An isoleucine on one strand of the target, a thioesterase from Planctomycetaceae, stands out in the binding site: helix 2, helix 4 and a loop of the starting 93-residue minibinder all converge on it. All structures and outcomes described here are computed predictions, not laboratory measurements.

Target sequence: MSKLNPAQWTEYLHEHIPVCKAMGIEVLEANWKGSRIRLPLCENMNHRDTAFGGSISTAGILVCWLLINLRMRELQESPKIVVQTSETSFLAPIADAFEAGCQIDDEAQWDRFLNIYQKKGRGRLQLTSTIYSTGNIAAQHAGSFVSIK

Starting binder sequence: GRTFRELLADGDTALAVRLRPDALFAAIQEFQERNAGERFDPDAFERFFRENLERIFRRNLAGQIRDGEADDALAFLQRNADSMLRRVRFVFQ

The predicted pose of the binder on its target:
């Protein structure tokens, strides 16, 4: 399968996860090392003029899911990828557009996950992501994700 | 069975899964509180994290760990500090 650029990933997300379109999600980076997405405030605003916590949590989950998906695509795999556990810790309110980022820099962790997935048809991977706006970290996300052949 | 160190490396235990993100959360929370009103400076955060990791661990995490395993958990965090800090820097590229 060919690699997708960020604009193509944005279209992919909007098509396959329709709420992403309503939330205005835009992929900024999508490569082997990491993923980044942006969300506008206006589509994701609560009644107090800050970002809705559900959108913040969704951003944290989605940016991790995206990174697993893009790595699997590069390996010519097309698993179902589902979140198994998710926890978002909120540090500060967000009053502007916001971004989420996820990185895998421990390739041994990835290789262990991939080996189990290939042998058993199912693998679990723990990832974290960071949500930030205007030069400040506003939330941290940690989750486990299951890839199923 | 596998040792606590092996379980940490493999990530099989609930505690092992949570050590890095919990340590990072506590450090970011304290750093941003100390620097309220300032833009997040990754270089200043790195110095803070390296200088305070043991204190942050003992204050926030060690109570959840068996006495004989706390030094191994701290050593694990110390060995993973570079990876944890790269993750923070990634969002401010």
């Amino acid at each position: 399968m060919s690699k997708l650029n960020p604009a193509q990933w944005t279209e992919y997300l909007h098509e396959h996860i329709p709420v992403c379109k309503a939330m205005g999600i835009e992929v900024l980076e999508a490569n082997w090392k990491g993923s980044r997405i942006r969300l506008p405030l206006c589509e994701n605003m609560n009644h107090r003029d800050t970002a809705f916590g559900g959108s913040i949590s969704t951003a944290g989950i989605l940016v991790c899911w995206l990174l697993i998906n893009l790595r699997m695509r590069e390996l010519q795999e097309s698993p179902k990828i589902v979140v198994q556990t998710s926890e978002t810790s909120f540090l500060a309110p967000i009053a502007d557009a916001f971004e989420a980022g996820c990185q895998i820099d421990d390739e041994a962790q990835w290789d262990r996950f991939l080996n189990i997935y290939q042998k058993k048809g199912r693998g679990r991977l723990q990832l974290t992501s960071t949500i930030y706006s205007t030069g400040n970290i506003a939330a941290q996300h940690a989750g486990s994700f299951v890839s199923i052949k | 069975g596998r040792t606590f160190r092996e379980l940490l490396a493999d990530g099989d235990t609930a505690l092992a899964v949570r050590l890095r993100p919990d340590a990072l959360f506590a450090a970011i929370q304290e750093f941003q509180e100390r620097n309220a009103g300032e833009r997040f400076d990754p270089d200043a955060f790195e110095r803070f994290f390296r200088e305070n990791l043991e204190r942050i661990f003992r204050r926030n995490l060690a109570g959840q760990i068996r006495d004989g395993e706390a030094d191994d958990a701290l050593a694990f965090l110390q060995r993973n500090a570079d990876s944890m800090l790269r993750r923070v820097r990634f969002v401010f590229q």

Each mutant carries one swap in the binder and is compared with the parent sequence, the best design up to that point.

## Mutant 1: P21N

P21N, in helix 2, improves predicted binding and is carried forward. Proline rests against target Thr128 and Ala142, whereas asparagine only grazes them and Gln140. Elsewhere, binder Asp12 gains contact with target Gln109, and binder Phe25 with target Phe90. Removing a proline may let the helix settle differently.

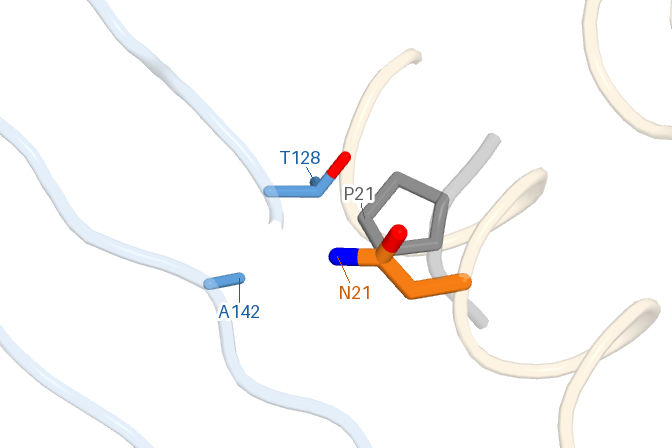
P21N beside target Thr128 and Ala142, with the old side chain gray, the new one orange and target residues blue. These views use one predicted model apiece and draw its polar contacts as dashes; the text follows the consensus of the predictions, so the two can differ.

## Mutant 2: T13E

The loop swap T13E comes out behind in the prediction. Threonine hardly reaches target Gln126, while glutamate lies against it and hydrogen-bonds to target Gln109. However, binder Asp12 and Phe25 lose their recently gained contacts, which may outweigh the new bond.

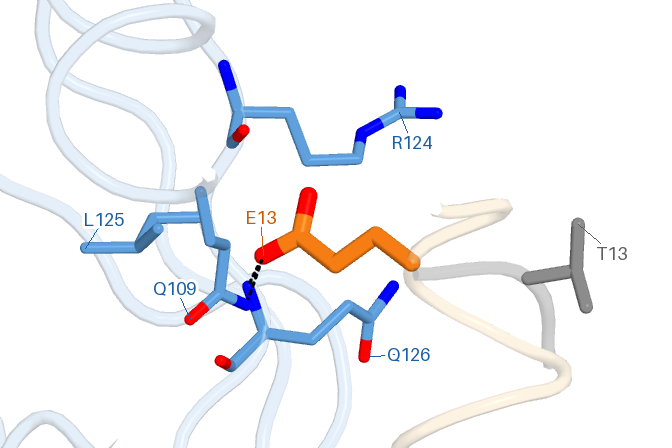
T13E with target Gln109, Arg124, Leu125 and Gln126.

## Mutant 3: F90Y

F90Y, in helix 4, leaves predicted binding essentially unchanged and is not kept. Both rings cover target Gly34 to Arg36 and Gly101 to Gln103. Tyrosine also reaches target Glu29 and hydrogen-bonds to the backbone of Gly34 and Ser35, perhaps only repaying the cost of taking its hydroxyl out of water.

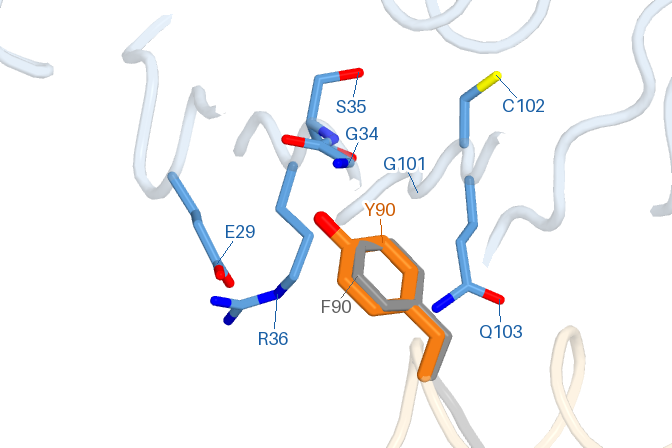
F90Y with target Glu29, Gly34 to Arg36 and Gly101 to Gln103.

## Mutant 4: F25T

With F25T, in helix 2, the modelled interface improves, and the swap joins the parent sequence. Phenylalanine lies over target Ser89, Phe90 and Leu91; threonine meets Leu91 and Gln140. Binder Asn21 now settles against target Thr128 and Ala142, although binder Ser83 loses its hydrogen bond to target Asp105. The smaller side chain plausibly lets the helix sit closer.

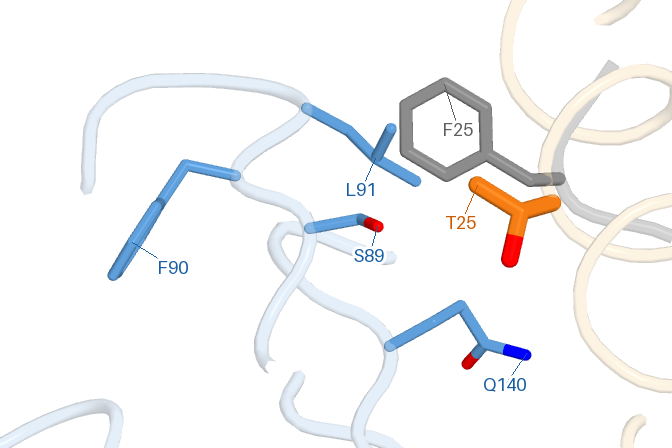
F25T with target Ser89, Phe90, Leu91 and Gln140.

## Mutant 5: R39A

R39A, in a loop, comes out about level in the prediction, so arginine stays. Either residue only brushes target Gly135 and Asn136, suggesting that the long, charged side chain contributes little here.

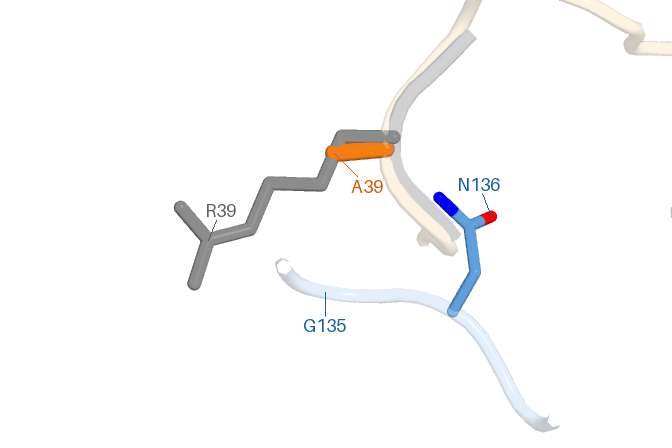
R39A near target Gly135 and Asn136.

## Mutant 6: I56V

Predicted binding is about the same with I56V, in helix 3, and the swap is set aside. Neither residue holds a lasting contact with the target. Binder Arg87 gains contacts with target Thr128 and the Ser129 backbone, without evident benefit.

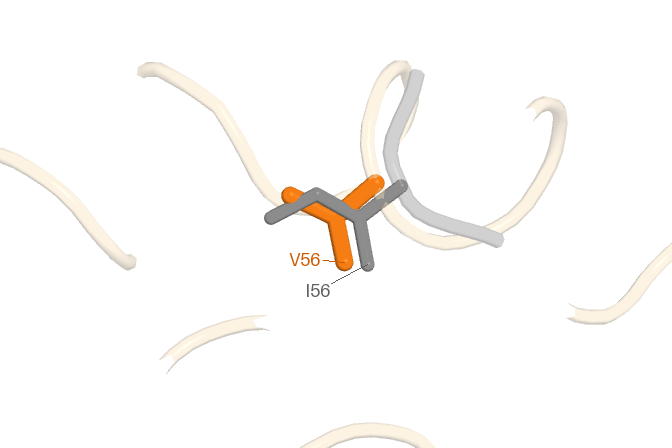
I56V, with no target residue close enough to draw.

## Mutant 7: F76A

F76A, in helix 4, is predicted to strengthen binding and is retained. Neither side chain engages the target consistently, so the effect appears indirect. Binder Arg87 gains packing against target Thr128 and hydrogen bonds to Thr130 and the Ser129 backbone. Of these, only the Thr130 bond is not also gained with I56V, making it a possible but unproven contributor.

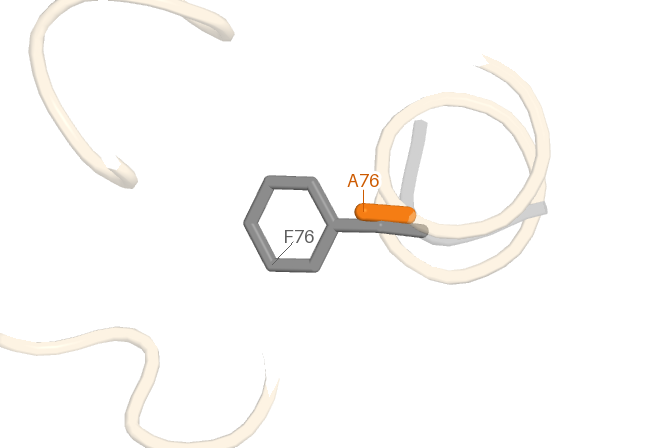
F76A, with no target residue near enough to show.

## Mutant 8: A14D

A14D, in helix 2, gives a poorer predicted binder. Alanine scarcely meets target Gln126, whereas aspartate hydrogen-bonds to it and forms a salt bridge with target Arg124. These gains do not explain the result, though stripping water from a carboxylate can be costly.

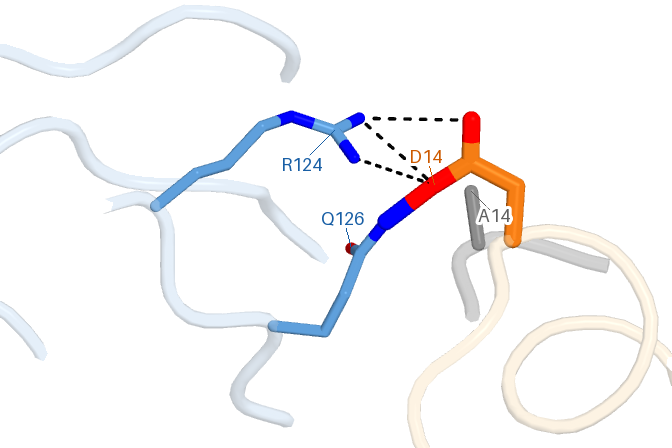
A14D with target Arg124 and Gln126.

## Mutant 9: F92H

The modelled interface deteriorates with F92H, at the end of helix 4. Phenylalanine lies against target Gly135, Asn136 and Ile137, but histidine only skims Gly135 and Ile137. The smaller, more polar ring probably covers this patch less well.

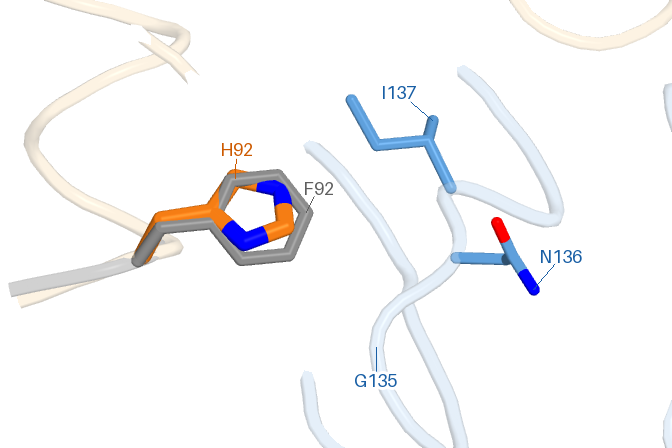
F92H with target Gly135, Asn136 and Ile137.

## Mutant 10: F92M

F92M reduces predicted binding. Methionine keeps target Gly135 and Ile137 but trades Asn136 for Tyr132. Hydrogen bonds from binder Arg87 to the target His141 backbone and from the binder Phe90 backbone to target Arg36 disappear. A flexible hydrophobic chain seems unable to replace the flat ring.

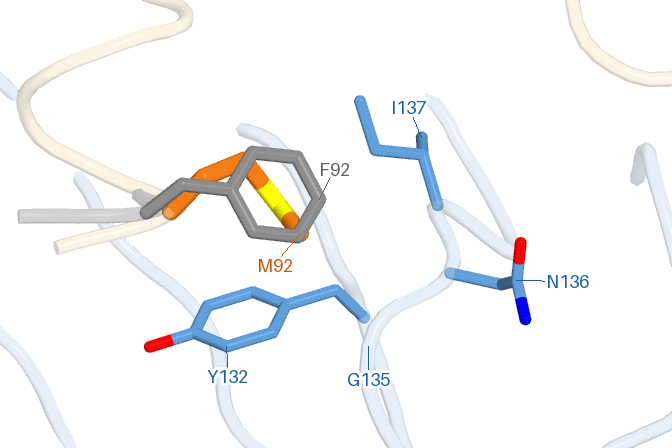
F92M with target Tyr132, Gly135, Asn136 and Ile137.

## Mutant 11: V17F

V17F, in helix 2, is predicted to weaken binding. Valine contacts target Gln126, and phenylalanine extends over Leu127, Thr128 and Ala142 as well. Binder Asp12 loses target Gln109 and binder Ile28 loses target Leu91, suggesting that the added bulk displaces the helix.

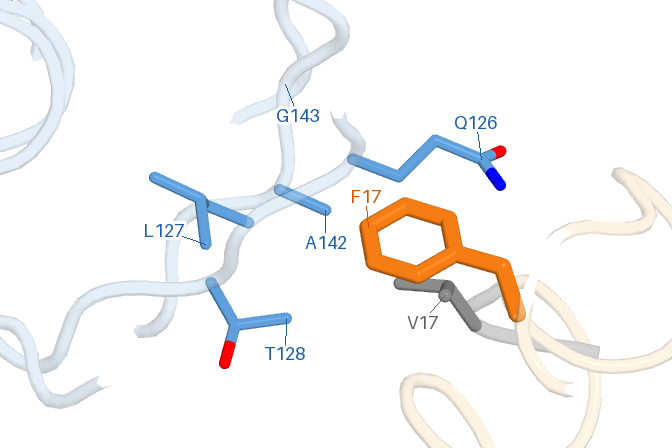
V17F with target Gln126 to Thr128, Ala142 and Gly143.

## Mutant 12: S83N

S83N, in helix 4, falls behind the parent sequence in the prediction. Serine by now makes only marginal contact with target Asp105, as does asparagine. The contacts offer no explanation.

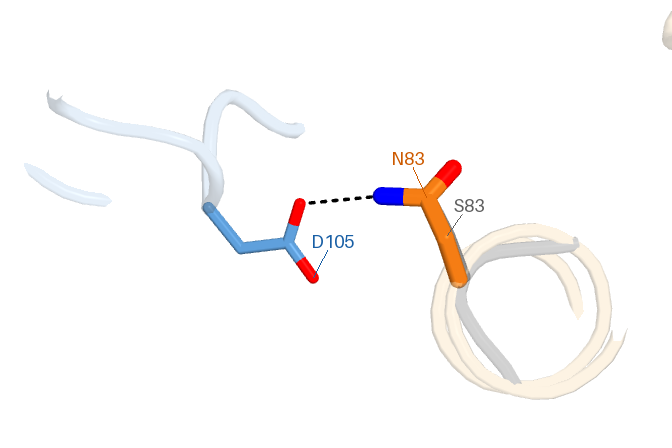
S83N near target Asp105.

## Mutant 13: F90H

Predicted binding is reduced by F90H. Histidine hydrogen-bonds to target Glu29 but gives up phenylalanine's contacts with target Gly34, Ser35 and Cys102 and its backbone hydrogen bond to Arg36. Binder Arg87 also loses contacts. Since tyrosine is tolerated, broad coverage by a larger ring appears to matter most.

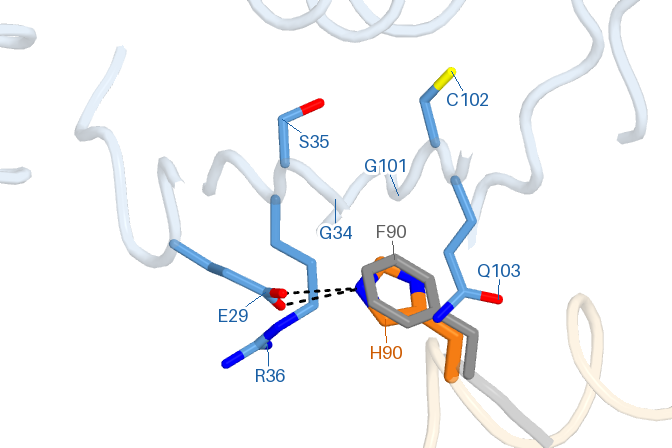
F90H with target Glu29, Gly34 to Arg36 and Gly101 to Gln103.

## Mutant 14: T25F

T25F, which restores the starting residue, yields a far poorer predicted binder. The ring regains target Ser89 and Phe90 at the expense of Gln140, while binder Asn21 loses target Ala142 and binder Ile28 loses target Leu91. This supports the inference that bulk here props helix 2 away.

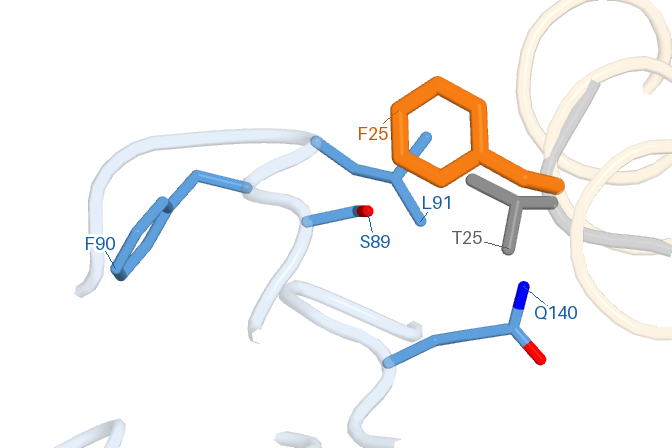
T25F with target Ser89, Phe90, Leu91 and Gln140.

## Mutant 15: R39P

R39P makes no appreciable difference to predicted binding and is not adopted. Proline, like arginine, only grazes target Gly135. Together with R39A, this points to a tolerant loop position.

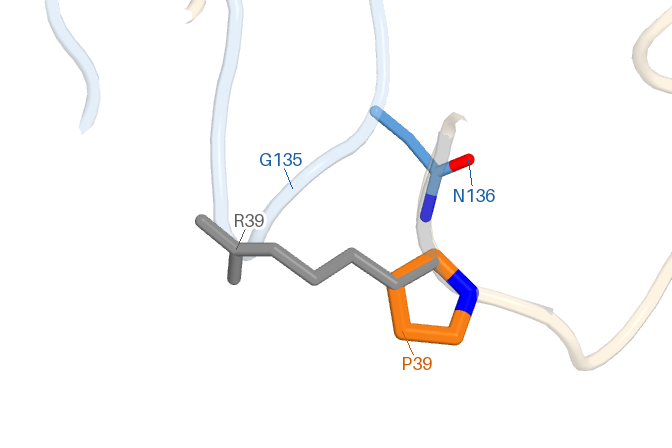
R39P near target Gly135 and Asn136.

## Mutant 16: E38S

With the loop swap E38S, predicted binding holds roughly steady, and glutamate stays. Both residues sit at the fringe of target Asn136. As with R39P, binder Arg87 gains a hydrogen bond to target Gln140, to no clear advantage.

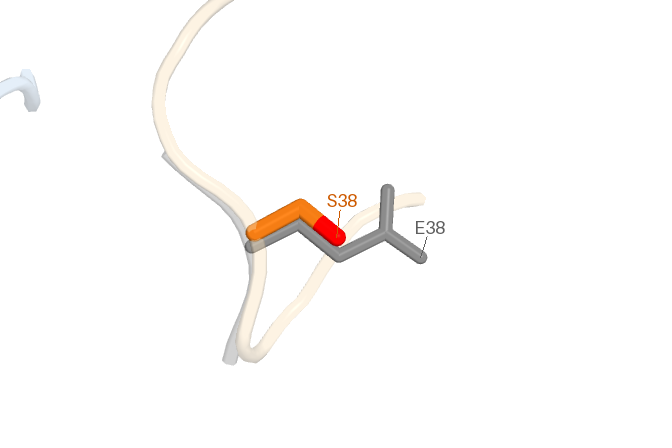
E38S, with no target residue close enough to draw.

## The resulting design

Mutant 7, combining P21N, F25T and F76A, is the best overall. It comes out far ahead of the start in the prediction, and its interface is modelled with confidence.

Final binder sequence: GRTFRELLADGDTALAVRLRNDALTAAIQEFQERNAGERFDPDAFERFFRENLERIFRRNLAGQIRDGEADDALAALQRNADSMLRRVRFVFQ

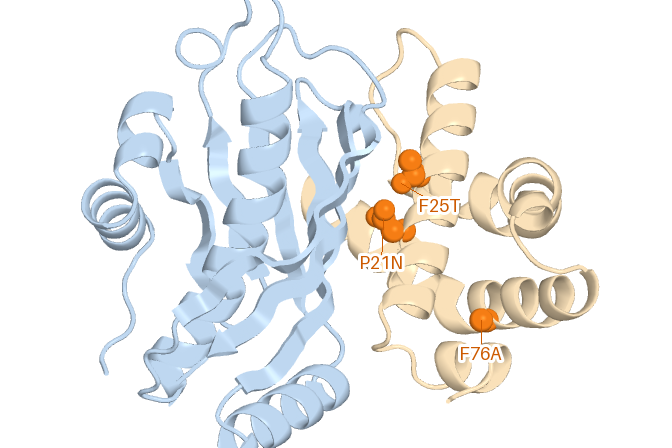
The final complex, with the target pale blue, the binder pale orange and side chains that differ from the start as orange spheres.

## What the predictions favor

On binder helix 4, the predictions favor phenylalanine or tyrosine at position 90, over target Gly34 and Gly101, and phenylalanine at 92, against target Ile137. On helix 2, they favor modest side chains: valine at 17, asparagine at 21 and especially threonine at 25. Away from the interface, alanine is preferred to phenylalanine at 76.

Other modelled contacts are untested by swaps. Binder Asp12, Arg18 and Arg86 form salt bridges with target Arg112, Glu87 and Asp105, respectively. Binder Arg87 hydrogen-bonds along target Thr128 to Thr130, binder Val91 rests on target Tyr132, and binder Ile28, Gln32 and Phe40 surround target Ile137.

In the binder, the predictions disfavor phenylalanine at 17 or 25, glutamate at 13, aspartate at 14, asparagine at 83, histidine at 90 or 92, and methionine at 92. Overall, they favor a compact helix 2 face and broad aromatic cover from helix 4 over extra polar contacts at the rim.